# Designing an antibody against the endoribonuclease YoeB

Target, bacterial YoeB: MGYKLKFSKYALKDAKRLEECGLDKKAKEILKILKENPYQNPPPYEKLKGNLRGKLSRRINIQHRIIYEVLDEEKIVKIYRMWTHYK

Starting antibody Fv, numbered sequentially along each chain: VH: QVQLVQSGAEVKKPGSSVKVSCKASGGSFDIYLYSWVRQAPGQGLEWMGGIFPLFGYKNYAQKFQGRVTITADESTSTAYMELSSLRSEDTAVYYCARLNNVGDDFTMDVWGKGTTVTVSS VL: QSVLTQPPSVSAAPGQKVTISCSGSSSNDDGDDVSWYQQLPGTAPKLLIYDDSTRASGIPDRFSGSKSGTSATLGITGLQTGDEADYYCGTLDLDEATDFVFGGGTKLTVL

In silico complex, binder last:
Amino acid sequence: MGYKLKFSKYALKDAKRLEECGLDKKAKEILKILKENPYQNPPPYEKLKGNLRGKLSRRINIQHRIIYEVLDEEKIVKIYRMWTHYK
Amino acid sequence: QVQLVQSGAEVKKPGSSVKVSCKASGGSFDIYLYSWVRQAPGQGLEWMGGIFPLFGYKNYAQKFQGRVTITADESTSTAYMELSSLRSEDTAVYYCARLNNVGDDFTMDVWGKGTTVTVSS
Amino acid sequence: QSVLTQPPSVSAAPGQKVTISCSGSSSNDDGDDVSWYQQLPGTAPKLLIYDDSTRASGIPDRFSGSKSGTSATLGITGLQTGDEADYYCGTLDLDEATDFVFGGGTKLTVL
């Protein structure tokens, strides 16, 4: 059994932008991976640092990323953003 | 301009299921959230669950977990709510609502007219 | 998890003003903007106010919204008998983006 996705409101706004620029299908592919195994490698993911410590990142394309956090005990993946690379 | 058209009233027996539809017309479907909200006679609004059709994401209020199923069909721009194991306490008006991110937050900017579900023996 | 608390009822005479409170907002919450909904008897709710204070299209300016500290307020001036309705505050949960929270509702009576 996989993980349940939870979206922040900012990620939902990002989803609209992704659909408008035709990246929604690529984002769906990544989200499917996160539902099954948020630690799957390949494709690679990055552990973020600083004020994003505890969050992970996967590329949608050269510009945009999905930023997420895994709550392993609850089997929840929280999607924080799906737009533009963040520090 | 955007309308949410809900299926008609239903009379159901205890123990059965009901499936209510909510068709969005006049705009995009996938990029909005859709929620189901019920209102028992004389009571307030009660959120049941919602769906984000673009990514197939859904969530349910804890009270309804295990009895409610929310789905969406992108090809017909229609959201569905199915409530199983009906009891007389499930007698209510069931609304669908679209959540839009026009400002800084999502609000229920478009509501269906409601579907009355009556559960009686 | 959020709880929005509203008074169960308010009343005033035609031409007067009322305010309806909605407690449960926090000044520290980035995304807890409040929306307000009017439900006339026998009808579906409709959006009045979003983003704390912005009126929805077609809503007259005698309806206003504000937020101060931990609570949001709906104000109605120049009360009319047609304003008799139930009023709900609501917000989208920041941590559970599909989880919408309503207040318990306030019945406005215009005497």
């Amino acid at each position: 059994m996989g993980y349940k996705l939870k979206f922040s409101k900012y990620a939902l706004k990002d989803a609209k932008r992704l659909e408008e620029c035709g990246l929604d299908k690529k984002a769906k592919e990544i989200l499917k991976i996160l539902k099954e195994n948020p630690y799957q490698n390949p494709p690679p993911y990055e552990k973020l640092k600083g004020n994003l410590r505890g969050k992970l990142s996967r590329r949608i394309n050269i510009q945009h990323r999905i930023i997420y956090e895994v709550l392993d005990e609850e089997k929840i993946v929280k999607i924080y953003r799906m737009w533009t690379h963040y520090k | 301009q955007v309308q949410l058209v809900q299926s008609g009233a239903e009379v159901k027996k205890p123990g059965s299921s009901v499936k209510v539809s909510c068709k969005a017309s006049g705009g995009s479907f996938d990029i909005y959230l859709y929620s189901w909200v019920r209102q028992a006679p004389g009571q307030g609004l009660e959120w049941m669950g919602g769906i984000f059709p673009l990514f197939g994401y859904k969530n349910y209020a804890q009270k309804f977990q295990g009895r409610v199923t929310i789905t969406a069909d992108e090809s017909t721009s229609t959201a569905y709510m199915e409530l199983s194991s009906l009891r007389s306490e499930d007698t209510a008006v069931y609304y669908c609502a679209r959540l839009n991110n026009v400002g800084d937050d999502f609000t229920m900017d478009v509501w269906g007219k409601g579907t009355t579900v009556t559960v009686s023996s | 998890q959020s709880v929005l608390t509203q008074p169960p009822s308010v009343s005033a005479a035609p031409g007067q003003k009322v305010t309806i409170s909605c407690s449960g907002s926090s000044s520290n919450d980035d995304g807890d903007d409040v929306s307000w909904y009017q439900q006339l008897p026998g009808t579906a709710p409709k959006l009045l106010i979003y983003d704390d204070s912005t009126r929805a299209s077609g809503i007259p300016d005698r309806f206003s919204g504000s937020k101060s500290g931990t609570s949001a307020t709906l104000g109605i001036t120049g009360l009319q008998t047609g304003d008799e309705a139930d009023y709900y505050c609501g917000t989208l949960d920041l941590d559970e983006a599909t989880d919408f929270v309503f207040g318990g509702g306030t019945k406005l009576t215009v005497l």

All structures and binding outcomes here were predicted by a model, and none was measured.

## Heavy-chain CDR loops

Step 1 combined heavy-chain I31->Y and N59->W, and was inferior by the score to the starting design, the initial running best. I31 had packed against target K16 and E19, while N59 hydrogen-bonded to target K4 and K6. The variant could not be placed reliably, perhaps because the large rings crowded these sites.

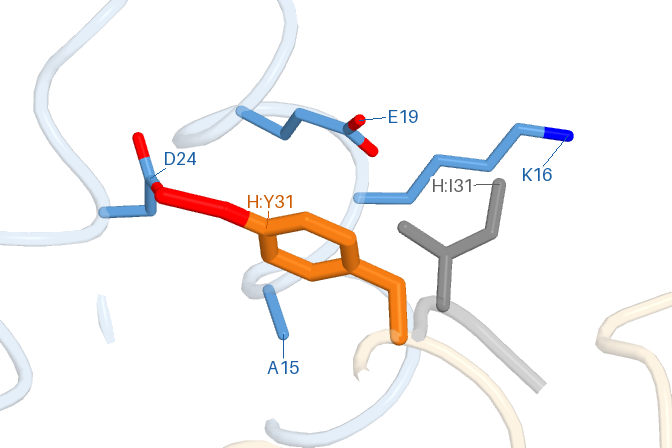
Heavy-chain I31->Y near target K16 and E19, with the old side chain gray, the new one orange and target residues blue. In every panel, a dashed line is a polar contact in that particular model; the description keeps to bonds found in a majority of the models.

In step 2, heavy-chain L33->F, L54->R and Y57->E gave an inferior score. L33 had touched target L12, L54 had lain against target A15, E19, D24 and K28, and Y57 had covered target L5 and F7. No dependable pose emerged. Charges may suit these packing sites poorly, though no mutation was isolated.

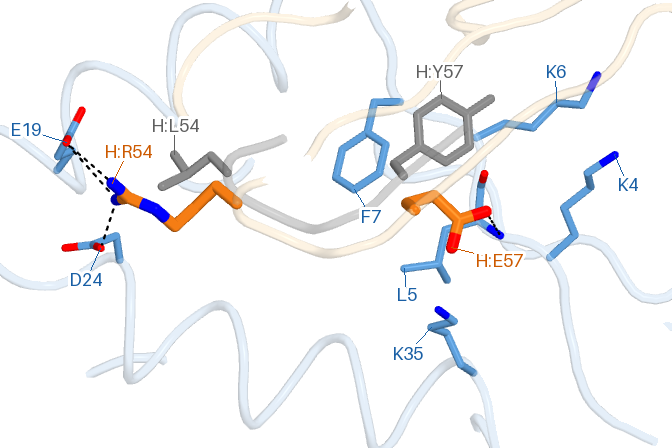
Heavy-chain L54->R and Y57->E beside target L5, F7, E19 and D24.

Heavy-chain F52->S with D104->S, step 3, also scored as inferior. F52 had rested on target L12 and A15, and D104 had made backbone hydrogen bonds with target K9 and K13. The binding mode became uncertain, plausibly because serine could not fill the ring's space.

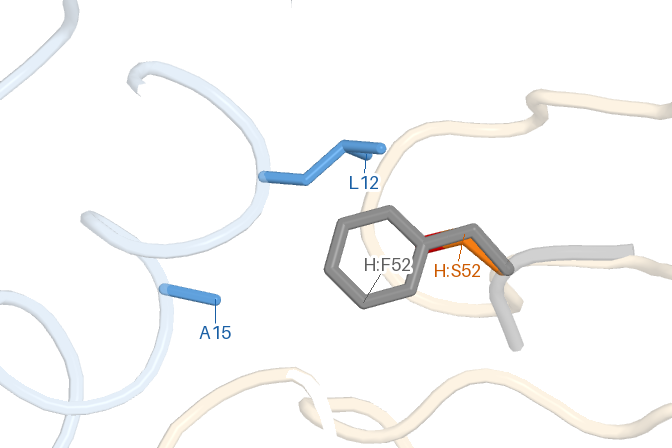
Heavy-chain F52->S next to target L12 and A15.

Step 4 paired heavy-chain I31->V with Y57->R and was inferior by the score, with no trustworthy structure. Valine shortened the side chain facing target K16 and E19. Arginine brought positive charge near target K4 and K6, which may have repelled it.

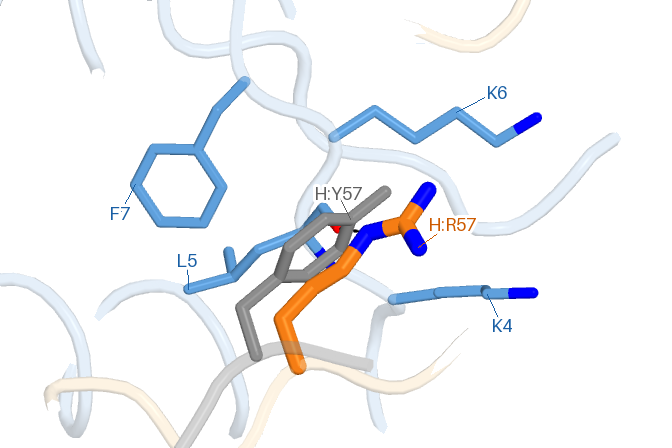
Heavy-chain Y57->R near target K4, L5, K6 and F7.

Step 5 made heavy-chain D104->I, D105->E and F106->S, for an inferior score. This stretch of CDR-H3 had held target K9, L12 and K13, with D105 forming a salt bridge to that K9 and F106 packing on all three. The model found no convincing replacement arrangement.

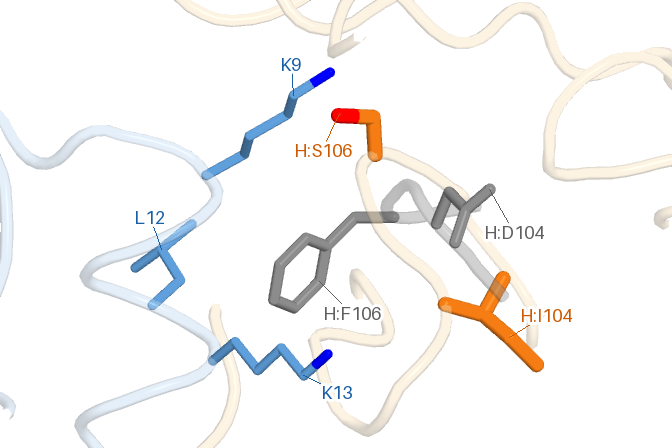
Heavy-chain F106->S and D104->I by target K9, L12 and K13.

## CDR-H3 and its neighbours

Heavy-chain F106->S joined light-chain D95->N in step 6, and the pair was inferior by the score. The pose was again unresolved. Since light-chain D95 had only grazed target K78, losing the ring against target L12 seemed the likelier cause.

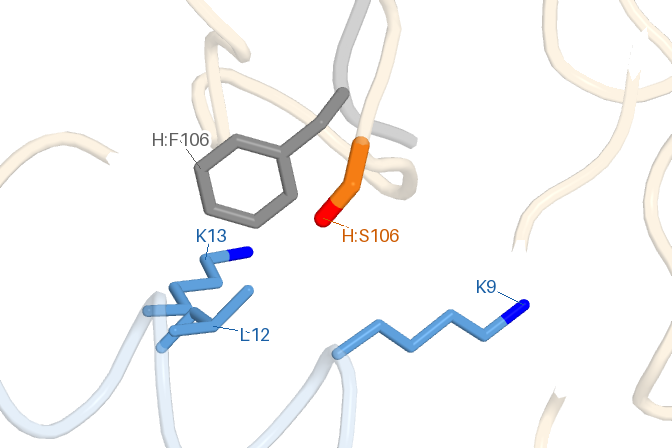
Heavy-chain F106->S facing target K9, L12 and K13.

Step 7, heavy-chain Y57->A, N101->L and D104->N, scored about level with the running best and was not kept. A57 still touched target F7 but no longer L5, and L101 packed on target K13 as asparagine had. N104 retained the backbone hydrogen bond to target K13, while light-chain D32 and L92 picked up target K9. A ring at heavy-chain 57 was apparently dispensable here.

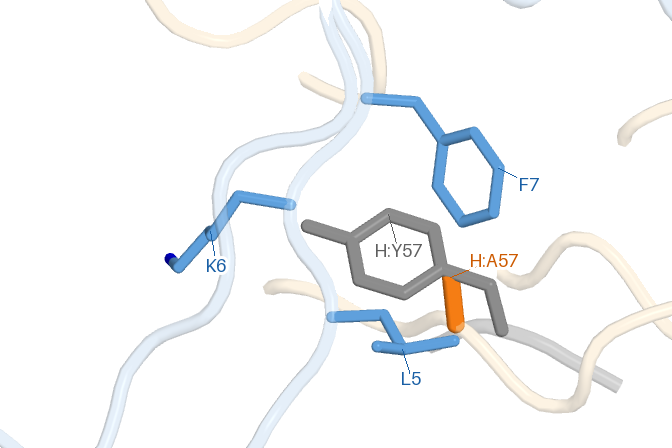
Heavy-chain Y57->A beside target L5, K6 and F7.

Step 8 combined heavy-chain I31->T and D104->N with light-chain A97->D and proved inferior by the score, leaving no reliable pose. A97 had bonded backbone to backbone with target F7 and nestled against target F7, S8 and L12, probably an awkward place for a charge. Threonine also made heavy-chain 31 smaller and more polar, so the cause remained ambiguous.

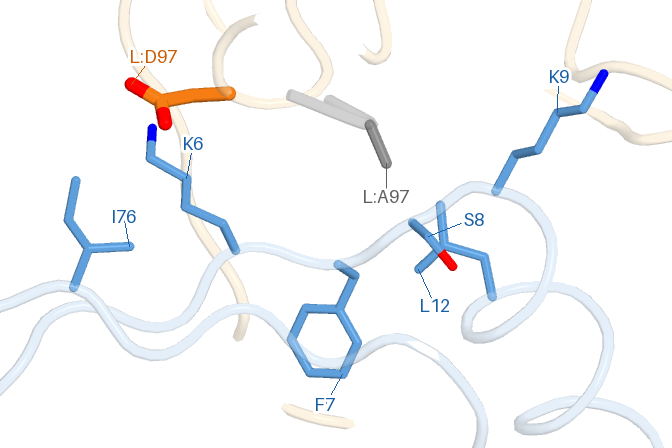
Light-chain A97->D near target F7, S8 and L12, with the variant laid onto the earlier design's pose.

Heavy-chain K58->R and D104->E left the score essentially unchanged in step 9 and were set aside. K58 had merely brushed target K4, and R58 made no lasting contact. E104 kept the bond to target K13, as expected of a backbone interaction that tolerates several side chains.

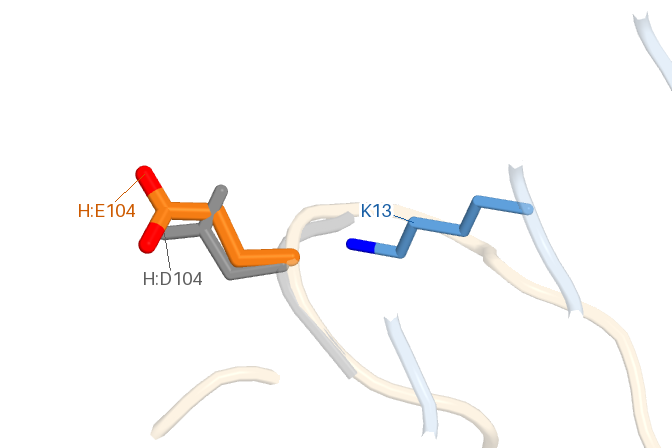
Heavy-chain D104->E next to target K13.

Step 10, heavy-chain F106->M with light-chain G31->A and A97->L, roughly tied the running best and was not adopted. M106 preserved only the packing on target L12, and A31 lost glycine's backbone bond to target K9. L97 gave up the bond to target F7 and moved to target K6 and K78. Light-chain T98 took over packing on target F7 and L12, possibly compensating.

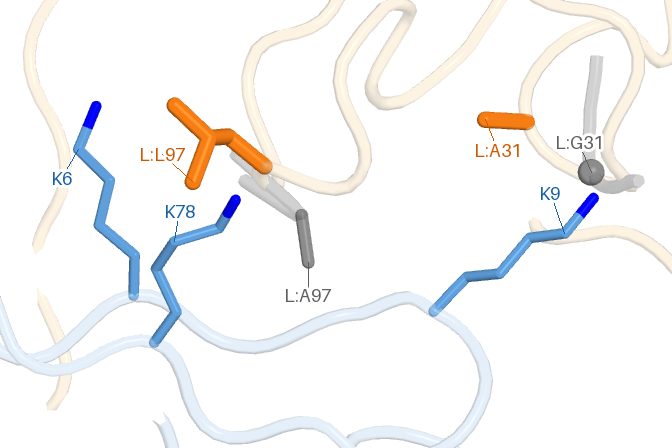
Light-chain A97->L and G31->A near target K6, K9 and K78, with the old binder laid onto the new pose.

## The contacts along the target's helices

Step 11 introduced heavy-chain F52->Y and G56->D, was far superior by the score, and became the running best. Y52 kept a ring on target L12. Where glycine had made no stable contact, D56 formed a salt bridge and a backbone hydrogen bond with target K35. Heavy-chain Y57 also gained a bond to the backbone of target F7. The new charge pair may have helped, but the mutations were not tested separately.

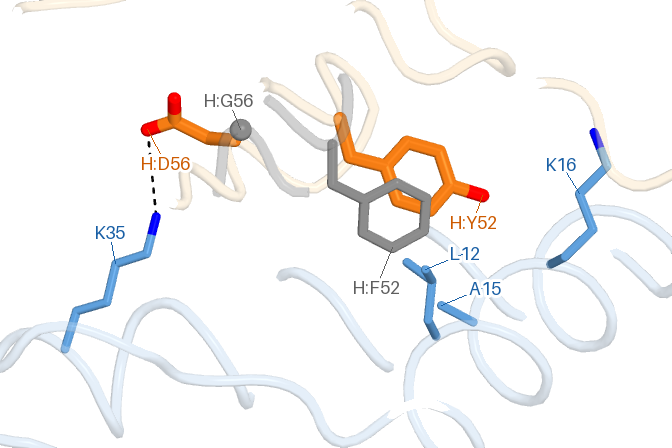
Heavy-chain F52->Y and G56->D with target L12, A15, K16 and K35.

In step 12, heavy-chain D30->K, Y57->H and D104->N scored as far superior, and all were carried forward. D30 had not engaged the target, whereas K30 packed on target E19 and formed a salt bridge with it. H57 kept only the packing on target F7, and N104 preserved the backbone bond to target K13. Because these two added no contacts, the charge reversal was the most plausible contributor.

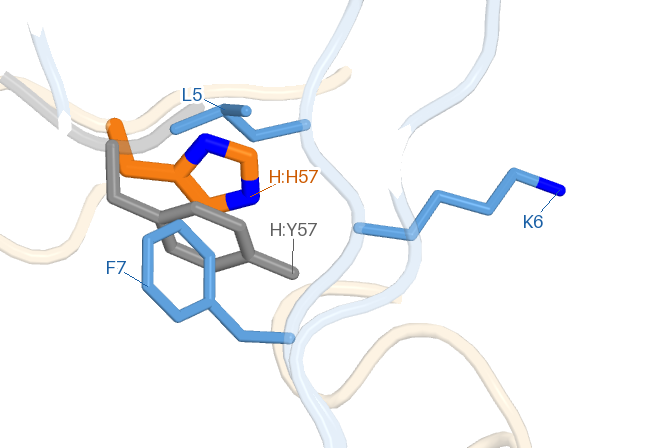
Heavy-chain Y57->H beside target L5, K6 and F7.

Step 13 tried heavy-chain I31->V and L33->M with light-chain A97->L, and was far inferior by the score. V31 lost target K16, while M33 stayed on target L12. L97 shifted toward target K6 and K78, and both it and light-chain E96 lost their bonds to the backbone of target F7. This may have been costly, although the same leucine had been tolerated in step 10, among different mutations.

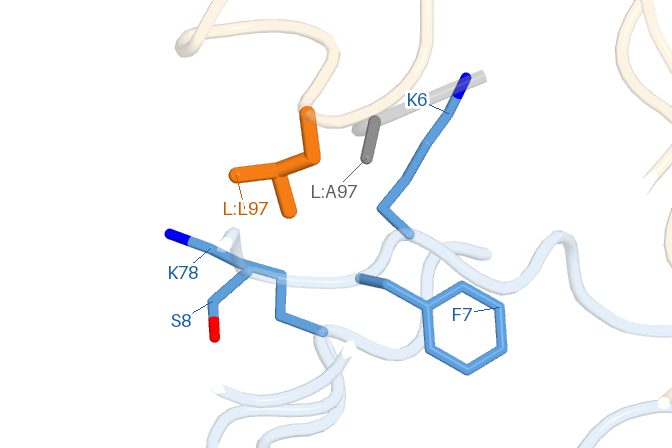
Light-chain A97->L near target K6, F7 and K78, with the old binder laid onto the new pose.

## CDR-H2 and the light-chain loops

Heavy-chain F55->I with light-chain D32->N, step 14, was superior by the score and became the running best. F55 had touched target F7, A15, K28, L31 and M82, of which I55 kept F7 and L31. N32 hydrogen-bonded to target K9, where aspartate had made no persistent contact. Heavy-chain Y52 gained a bond to the backbone of target L12, light-chain D95 paired with target K6, and heavy-chain K30 switched its salt bridge to target D24. The new polar contacts may have outweighed the lost packing.

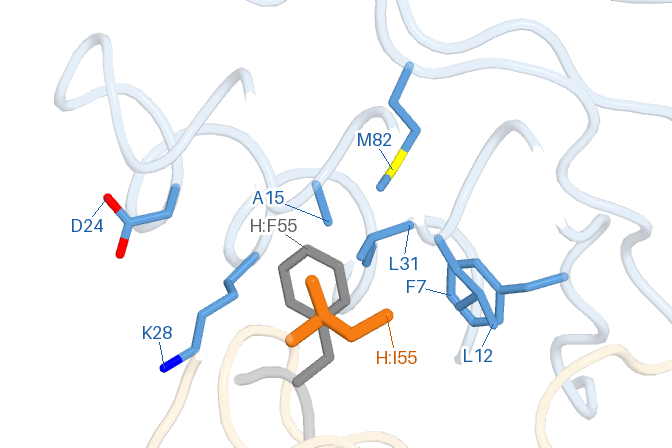
Heavy-chain F55->I among target F7, A15, K28, L31 and M82.

Step 15, heavy-chain H57->L with light-chain E96->W, was inferior by the score. L57 kept target F7 but lost L5. W96 spread over target K6, F7, S8, K78 and Y80, yet lacked glutamate's hydrogen bond to the F7 backbone. Light-chain D95 also lost its salt bridges to target K6 and K78. Broader packing apparently did not repay these losses.

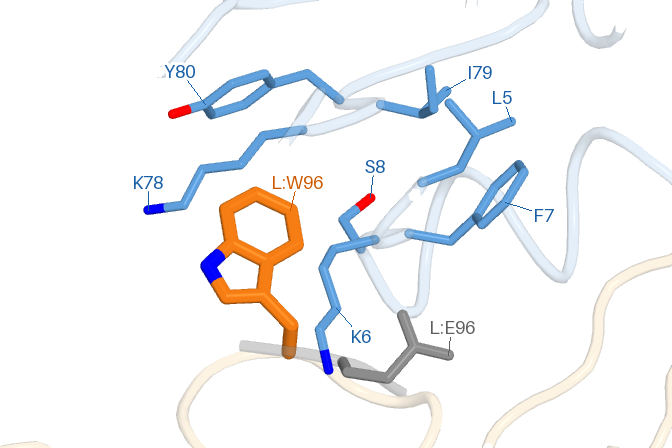
Light-chain E96->W against target K6, F7, S8, K78 and Y80.

## What YoeB asks of a binder

The overall best came from step 14, with a confidently modelled interface and a score far superior to the start. It carried heavy-chain D30->K, F52->Y, F55->I, G56->D, Y57->H and D104->N, plus light-chain D32->N.

Its sequence: VH: QVQLVQSGAEVKKPGSSVKVSCKASGGSFKIYLYSWVRQAPGQGLEWMGGIYPLIDHKNYAQKFQGRVTITADESTSTAYMELSSLRSEDTAVYYCARLNNVGNDFTMDVWGKGTTVTVSS VL: QSVLTQPPSVSAAPGQKVTISCSGSSSNDDGNDVSWYQQLPGTAPKLLIYDDSTRASGIPDRFSGSKSGTSATLGITGLQTGDEADYYCGTLDLDEATDFVFGGGTKLTVL

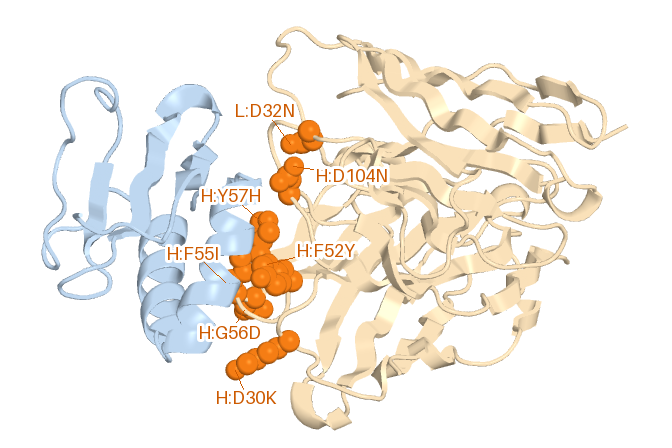
The final complex, with the target pale blue, the binder pale orange and side chains that differ from the start as orange spheres.

The predictions favored nonpolar cover for target F7, L12, A15 and L31. That meant an aromatic at heavy-chain 52, leucine at 54, isoleucine at 55 and a large hydrophobic residue at 106. Small light-chain A97 preserved the backbone pairing with target F7.

Around this patch, they favored complementary polar groups: heavy-chain K30 by target E19 and D24, heavy-chain D105 and light-chain N32 by target K9, heavy-chain N59 by target K4, and light-chain D95 and E96 near target K6 and K78. Heavy-chain 104 held target K13 through its backbone as aspartate, asparagine or glutamate. Heavy-chain D56 arrived with a large gain, though its salt bridge to target K35 was absent from the final model.

The predictions disfavored variants with serine at heavy-chain 52 or 106, arginine or glutamate at heavy-chain 57, replacements of heavy-chain I31 or L33, or light-chain W96 or D97. Since every mutation came with others, these cautions are inferences from combinations.